Designing a minibinder against a head-tail adaptor protein

The target was a head-tail adaptor protein from a marine sediment metagenome, possibly just one domain of it.

Target sequence: MGFRQMLNATGTIRRYSSGSPDAHGNPVKTWSDLATDVPCRLQPRRGREAVQPTQVVVGSHVLFLEIGTDITERDRVVVATLTYEVLFVGDAAGQGHHLEVELEMTKE

Starting binder sequence: SYRDEVIKKIKEKSFDFIKENKLDISLMDFISMRYIIGYNEEIIDEDYLFKKSLEFYLELKNQ

Predicted starting complex, target first:
């Protein structure tokens, strides 16, 4: 029995980049898929304060990911066709075991 | 620190629980279940959390 078995969904991690400038020299910012089919577990935020250690940033959802997942606070995550902004990427209790990512659902 | 002592006690109690109930799971994988369960319920009772963790373990084992 392992943590991966607790991950019940897949998500896409999207990252924007400044691409080559356009014909007028303006940087082009594009969102692209950094990784697809990423194992995850997405939960609405409830009861977090009763279990989690102190955390400065709080979102609408928490995303559980395997340790070593390449994700940053500039990224977005798509799960079940909904897009979330990444607010904070945390190492659960600093144990190096899994990631707990604070998300905020976008209206888009 | 106080937080380090809290996680140490959680590890000790979880290790005993795994051994007592003969669970086939690593310590940190089992502890991750309490984080998952805590986000779904406003619970600070450790006995209840261990009970819910066992229920989750059995649910996954039956998949």
């Amino acid at each position: 029995m392992g943590f991966r078995q607790m991950l019940n969904a897949t998500g896409t991690i999207r990252r924007y980049s400044s691409g080559s400038p356009d014909a007028h020299g303006n940087p082009v910012k594009t969102w692209s898929d950094l990784a697809t089919d990423v194992p995850c577990r997405l939960q609405p935020r409830r009861g977090r304060e009763a279990v989690q250690p102190t955390q400065v940033v709080v979102g609408s959802h928490v995303l559980f990911l395997e340790i070593g997942t390449d994700i940053t606070e500039r990224d977005r995550v798509v799960v079940a066709t909904l897009t979330y902004e990444v607010l904070f990427v945390g190492d659960a209790a600093g144990q190096g075991h899994h990631l707990e990512v604070e998300l905020e659902m976008t209206k888009e | 620190s106080y937080r380090d002592e809290v996680i140490k006690k959680i590890k000790e109690k979880s290790f005993d629980f795994i051994k007592e109930n003969k669970l086939d799971i690593s310590l940190m994988d089992f502890i991750s279940m309490r984080y998952i369960i805590g986000y779904n319920e406003e619970i600070i009772d450790e006995d209840y959390l261990f009970k819910k963790s066992l229920e989750f373990y059995l649910e996954l084992k039956n998949q």

All structures and effects on binding described here were computed, and none was measured in an experiment.

Step 1. The starting binder, the first working design, received arginine in place of Ile36 and leucine in place of Ile43. The variant was predicted to bind far worse and could not be placed reliably on the target. Ile36, in the binder's second helix, had rested against the target's Met6, Arg41 and Phe64, while loop residue Ile43 only grazed target Val51. A long, charged side chain probably suited the largely greasy site at 36 poorly.

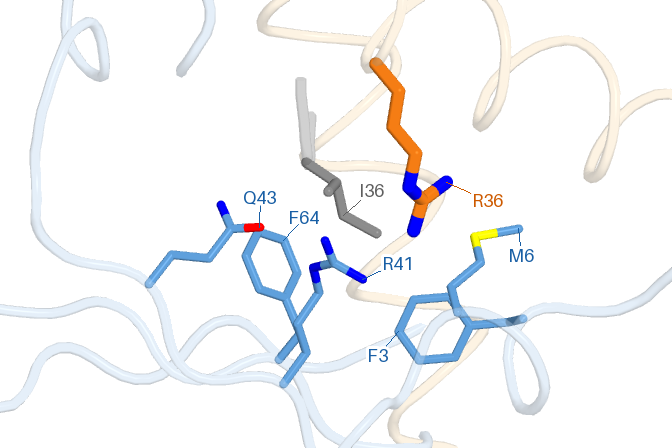
Arginine in place of Ile36, overlaid on the earlier pose near target Met6, Arg41 and Phe64, with the old side chain gray, the new one orange and target residues blue. In every panel, a dashed line is a polar contact in that particular model; the discussion ignores those that don't recur across predictions.

Step 2. With tryptophan in place of Asp29 and valine in place of Ile36, predicted binding was far worse, and no dependable pose emerged. Asp29, in the second helix, had hydrogen-bonded to the target's His97 and Phe3 backbone. Tryptophan cannot reproduce a small carboxylate's bonding, and valine offers less hydrophobic surface than isoleucine, so either could have been responsible.

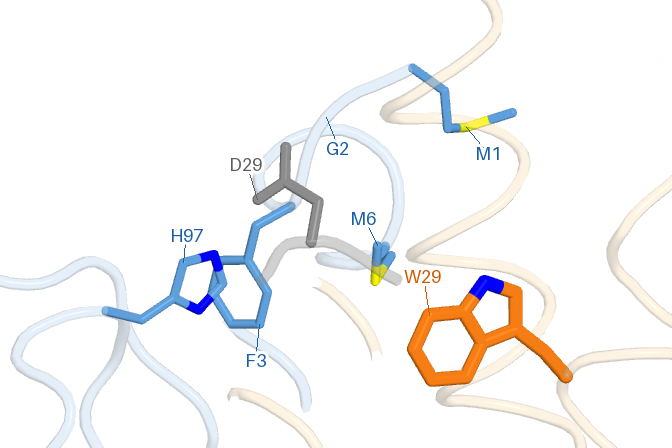
Tryptophan in place of Asp29, overlaid on the earlier pose near target Gly2, Phe3 and His97.

Step 3. Tryptophan in place of Tyr39, aspartate in place of Glu41 and arginine in place of Glu42 gave a binder predicted to bind worse. Tyr39, in the second helix, had formed a backbone hydrogen bond with target Arg46 and leaned on Arg48, Val62 and Phe64. Tryptophan kept the last two and reached Arg45, but lost the bond, perhaps because its bulk shifted the backbone. In the binder's adjoining loop, Asp41 merely brushed target Arg46, and Arg42 gave up the contact with target Gly47.

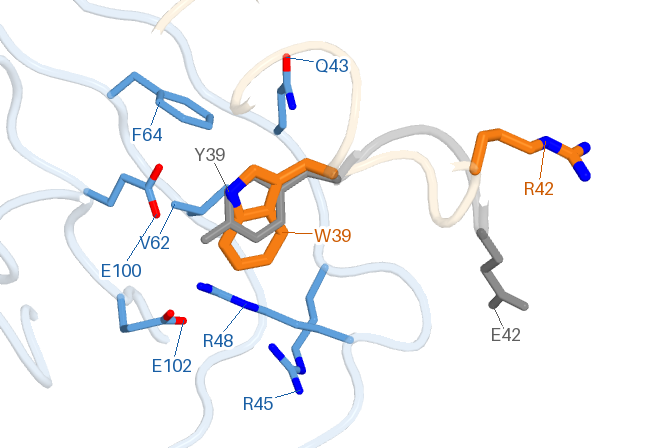
Tryptophan in place of Tyr39 and arginine in place of Glu42, with target Arg45, Arg48, Val62 and Phe64.

Step 4. Proline in place of Glu41 came with lysine in place of Leu60. This pair was predicted to bind far worse, leaving the binder's position uncertain. Leu60, in the third helix, had covered the target's Met1 and Met6, unfavorable neighbors for a charge. Glu41 had no lasting target contact, but proline restricts the backbone and might have distorted its loop.

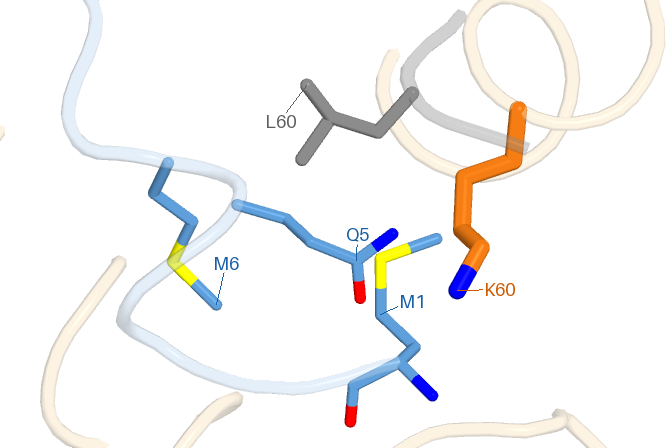
Lysine in place of Leu60, overlaid on the earlier pose near target Met1, Gln5 and Met6.

Step 5. Glutamine in place of Arg3, leucine in place of Tyr39 and isoleucine in place of Leu60 were predicted to make the binder bind better, and this became the working design. Leu39 lost target Arg48 but retained Val62 and Phe64, and its backbone bonded to Gly47 as well as Arg46. A smaller hydrophobic residue may have let the two backbones settle together. Ile60 added target Gln5 to the methionine contacts, while Gln3, in the first helix, lightly touched target Pro53 and Thr54. No single mutation could be credited.

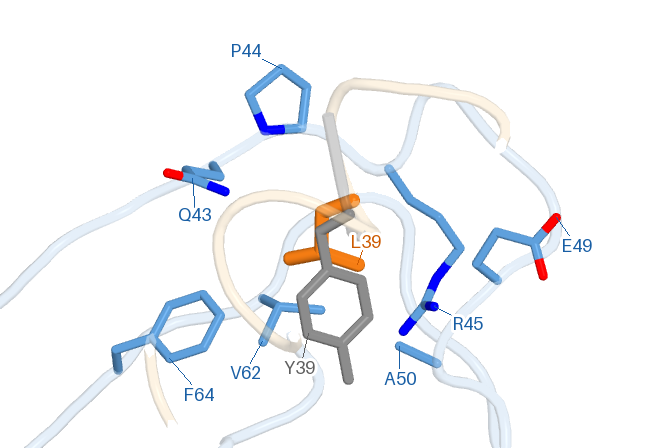
Leucine in place of Tyr39, with target Gln43, Arg45, Val62 and Phe64.

Step 6. Next came valine in place of Ile7, arginine in place of Lys11 and glutamine in place of Glu42. The prediction was for far worse binding. In the first helix, Ile7 had lain against target Gln95 and Lys11 had hydrogen-bonded to it. The shorter valine lost contact, and arginine hardly reached it. Gln42 gained target Arg46, but that apparently could not make up for the loosened hold on Gln95.

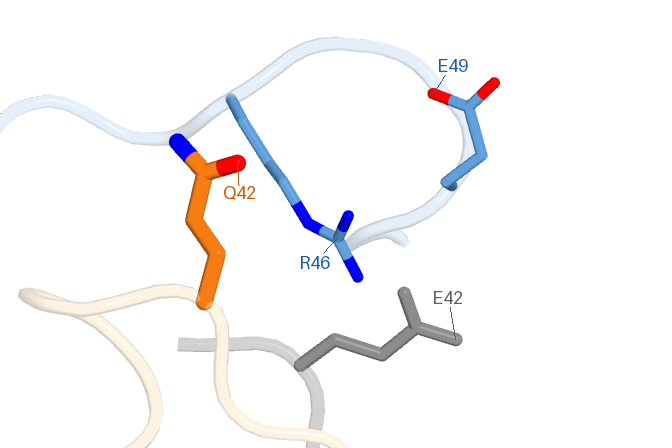
Glutamine in place of Glu42, with target Arg46 and Glu49.

Step 7. A variant with aspartate in place of Ile7, lysine in place of Ile43 and methionine in place of Lys61 was predicted to bind far worse. Asp7 left target Gln95, and the unchanged Lys11 lost its hydrogen bond there too, suggesting that isoleucine helped position this helix. Met61 settled against target Met1, and position 43 made no persistent contact before or after.

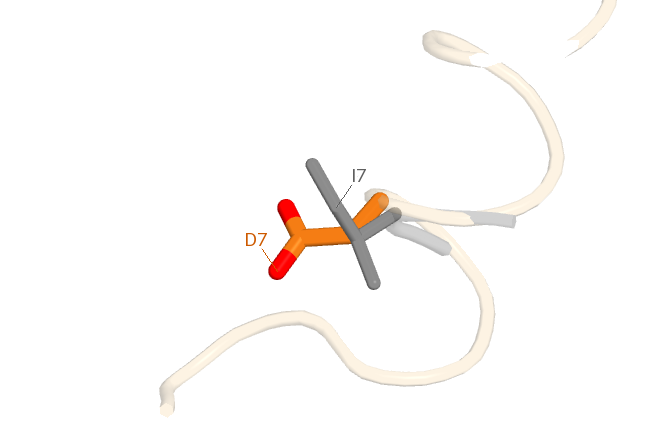
Aspartate in place of Ile7, with the old binder overlaid on the new pose and no target residue near enough to draw.

Step 8. Serine in place of Lys8, together with lysine in place of Leu54, was predicted to bind worse. Neither position, in the first and third helices respectively, held a steady target contact in either form. Elsewhere, binder Asp24 lost its backbone bond to target Met1 and Ile60 left target Met6, while binder Met33 and Lys61 gained Met1. The effect seemed indirect, and the contacts did not settle its cause.

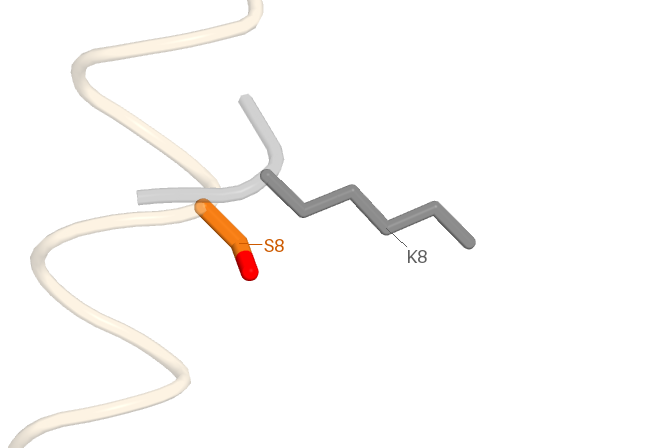
Serine in place of Lys8, with no target residue near enough to draw.

Step 9. Far worse binding was predicted for serine in place of Met28 combined with isoleucine in place of Phe56, and the complex could not be modelled with confidence. Met28, in the second helix, had lain across target Gln95 and His97. Phe56, in the third, had met target Met6 and Arg41. Both replacements were smaller and probably left gaps, and isoleucine also lacked a flat ring to lay against arginine.

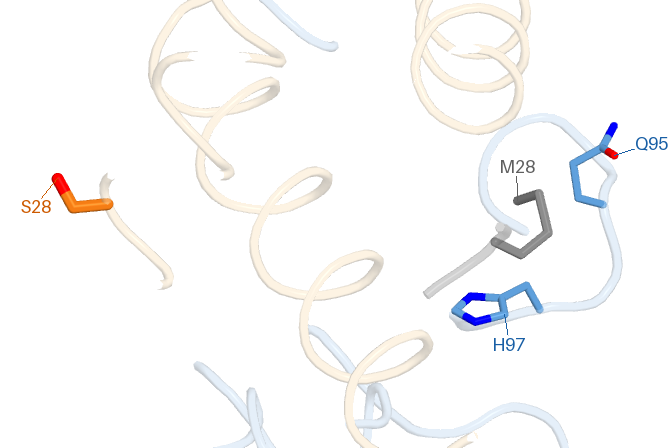
Serine in place of Met28, overlaid on the earlier pose near target Gln95 and His97.

Step 10. With methionine in place of Ile10 and asparagine in place of Ile43, the binder was predicted to bind better, and both mutations entered the working design. Neither the first-helix site nor the loop site engaged the target steadily, before or after. However, binder Glu41 gained a backbone bond to target Arg48, Ile44 came against that arginine, and Met33 reached target Met1. Other contacts disappeared, including the binder's backbone bonds from Asp24 to target Met1 and from Ile36 to target Gln43. Asparagine may have favored a different loop shape, though its effect was not isolated.

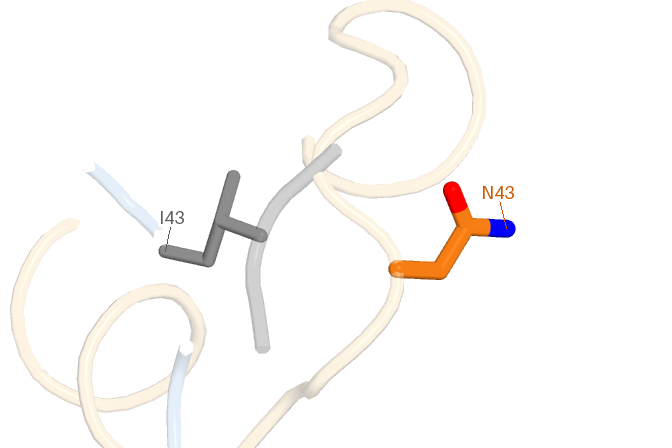
Asparagine in place of Ile43, with the old binder overlaid on the new pose and no target residue near enough to draw.

Step 11. Histidine in place of Ile7 and tryptophan in place of Ile60 led to a prediction of far worse binding. Ile7 had touched both Ala93 and Gln95 of the target, whereas histidine kept only Ala93. Trp60 retained target Met1 and Gln5, so its extra bulk bought no new partner. Binder Ser32 gained hydrogen bonds to target His97 and His98, but Glu41 lost its bond to target Arg48. As in steps 6 and 7, losing Gln95 at position 7 was a plausible cause.

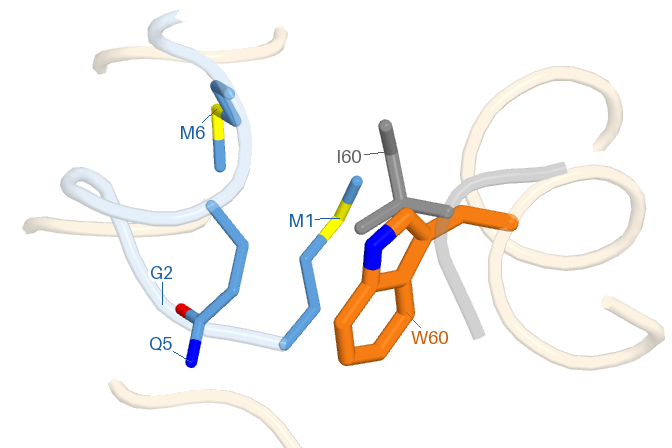
Tryptophan in place of Ile60, with target Met1, Gly2, Gln5 and Met6.

Step 12. The binder with arginine in place of Ser32 and leucine in place of Phe56 was predicted to bind far worse, with no trustworthy placement. Ser32, in the second helix, had sat against target Phe3, where there was probably little room for arginine. Leucine, like isoleucine in step 9, removed the aromatic ring that had faced target Met6 and Arg41.

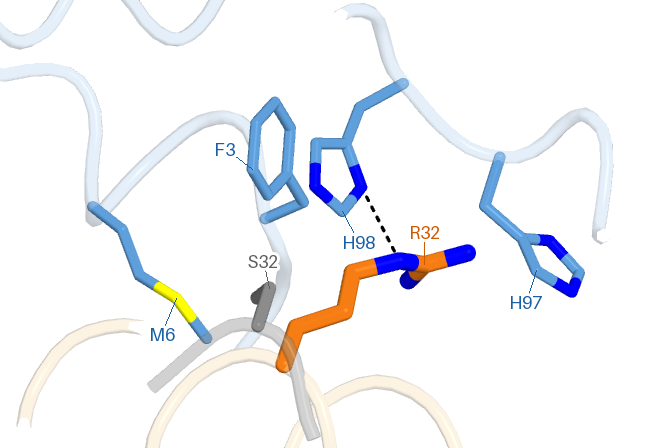
Arginine in place of Ser32, with target Phe3, Met6, His97 and His98.

Step 13. Leucine in place of Ile25 and leucine in place of Ile36 were together predicted to bind far worse, and the pose became unreliable. Loop residue Ile25 had touched target Met1, and Ile36 had nestled among target Met6, Arg41, Gln43 and Phe64. Leucine has the same volume as isoleucine but branches farther from the backbone, so shape, and not just greasiness, seemed to matter at one or both sites.

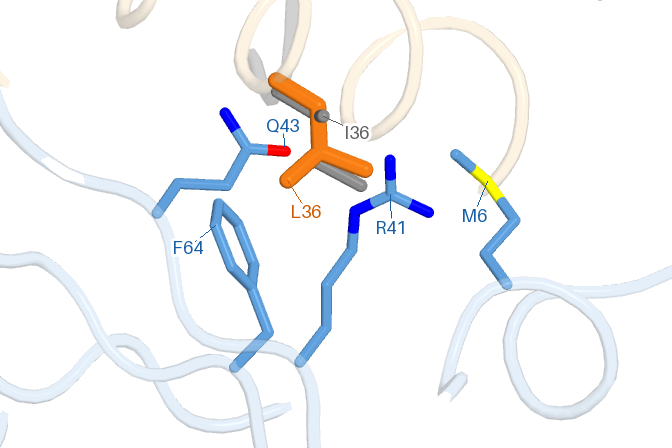
Leucine in place of Ile36, with target Met6, Arg41, Gln43 and Phe64.

Step 14. Lysine in place of Glu5, in the first helix, joined lysine in place of Leu54. The result was predicted to bind better and became the working design. Neither position had a stable target contact before or after, and the only gain was between binder Leu39 and target Gln43, so the contacts explained little. Lys54 had also appeared in the setback of step 8, which suggested that the accompanying mutation or the intervening changes made the difference.

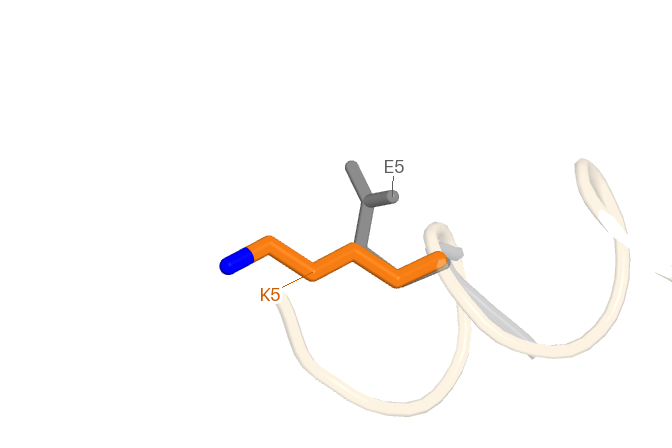
Lysine in place of Glu5, with no target residue near enough to draw.

Step 15. For alanine in place of Tyr2 and lysine in place of Gly38, binding was predicted to be far worse. Tyr2, in the first helix, had rested on target Pro53, a common pairing of rings that alanine could not maintain. Binder Gln3 also lost its hydrogen bonds to target Gln52 and Thr54, and Ile7 left target Ala93. Gly38, in the second helix, had skimmed target Gly47, Arg48 and Glu49. Lysine only brushed Glu49, forming no salt bridge despite their opposite charges.

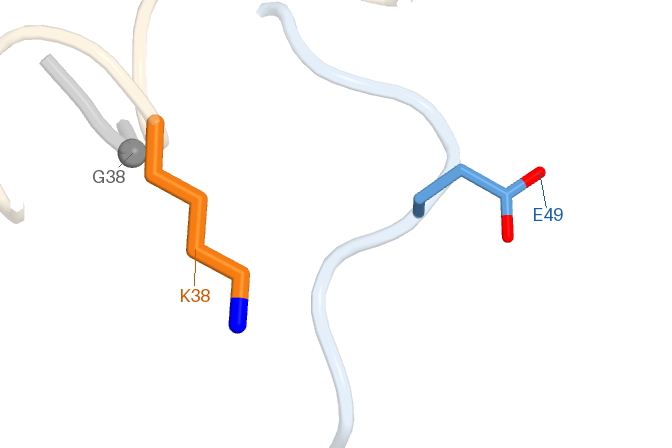
Lysine in place of Gly38, with target Glu49.

Step 16. Serine in place of Asp24, phenylalanine in place of Tyr35 and arginine in place of Tyr57 yielded a variant predicted to bind far worse, without a credible pose. Loop residue Asp24 had only grazed target Met1, and Tyr35, in the second helix, had made glancing contacts that included target Phe64 and Glu100. Tyr57, in the third helix, had lain firmly against target Met1, making its exchange for a charged residue a reasonable but unproven suspect.

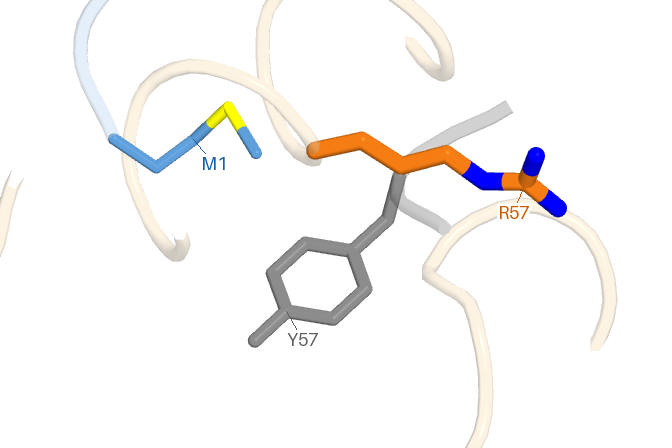
Arginine in place of Tyr57, overlaid on the earlier pose near target Met1.

Step 17. Histidine in place of Tyr2 and valine in place of Ile25 were predicted to leave the binder binding worse. Val25 still touched target Met1, but His2 lost target Pro53, and Gln3 again lost its bonds to target Gln52 and Thr54. The echo of step 15 suggested that tyrosine steadied this end of the first helix.

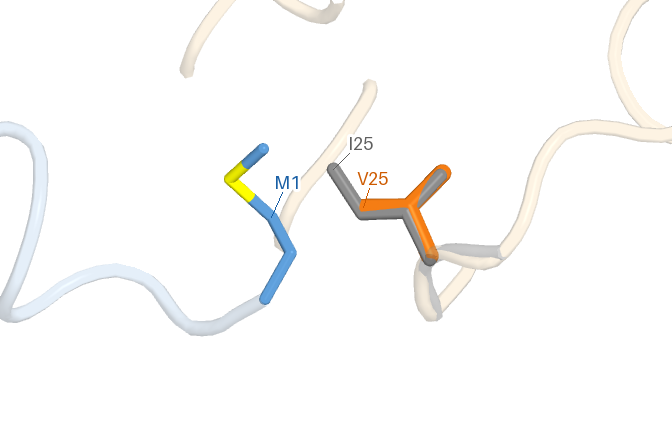
Valine in place of Ile25, with target Met1.

The best design overall was that of step 14, which carried the mutations of steps 5, 10 and 14. It had a confidently modelled interface and was predicted to bind far better than the start.

Final binder sequence: SYQDKVIKKMKEKSFDFIKENKLDISLMDFISMRYIIGLNEENIDEDYLFKKSKEFYLEIKNQ

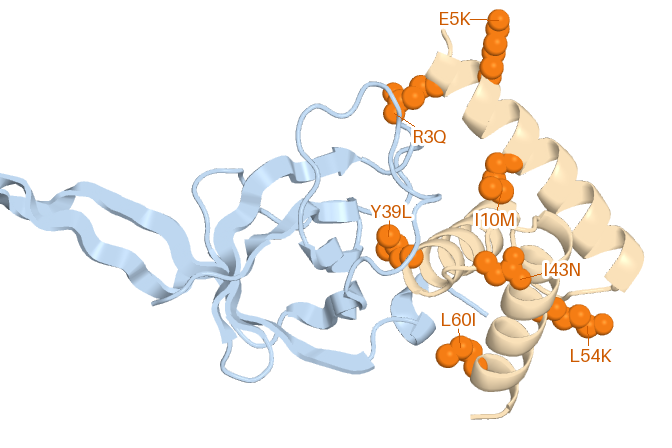
The whole final complex, with the target pale blue, the binder pale orange and side chains that differ from the start as orange spheres.

Because mutations always came in groups, the preferences at single positions remained inferences. The predictions favored a second helix that supplied closely fitting hydrophobic side chains: Ile36 against target Met6, Arg41 and Phe64, and Leu39 against target Val62 and Phe64, with its backbone bonded to Arg46 and Gly47. They also favored keeping a small residue at 32 beside target Phe3, Met28 over target Gln95 and His97, and Asp29 bonded to His97 and the Phe3 backbone. Binder Asn40 bonded to target Gln43 and Arg34 formed a salt bridge with target Glu49, though neither was varied.

Around this core, the predictions favored hydrophobic cover for target Met1 from Ile25, Tyr57 and Ile60, and an aromatic ring at 56 against target Arg41. In the first helix they favored Tyr2 on target Pro53, Gln3 bonding to target Gln52 and Thr54, and Ile7 with Lys11 holding target Gln95. They argued against charge at binder positions 7, 32, 36, 38, 57 and 60, against tryptophan at 29, 39 and 60, and against assuming that a similar hydrophobic residue could stand in for isoleucine at 7, 25 or 36.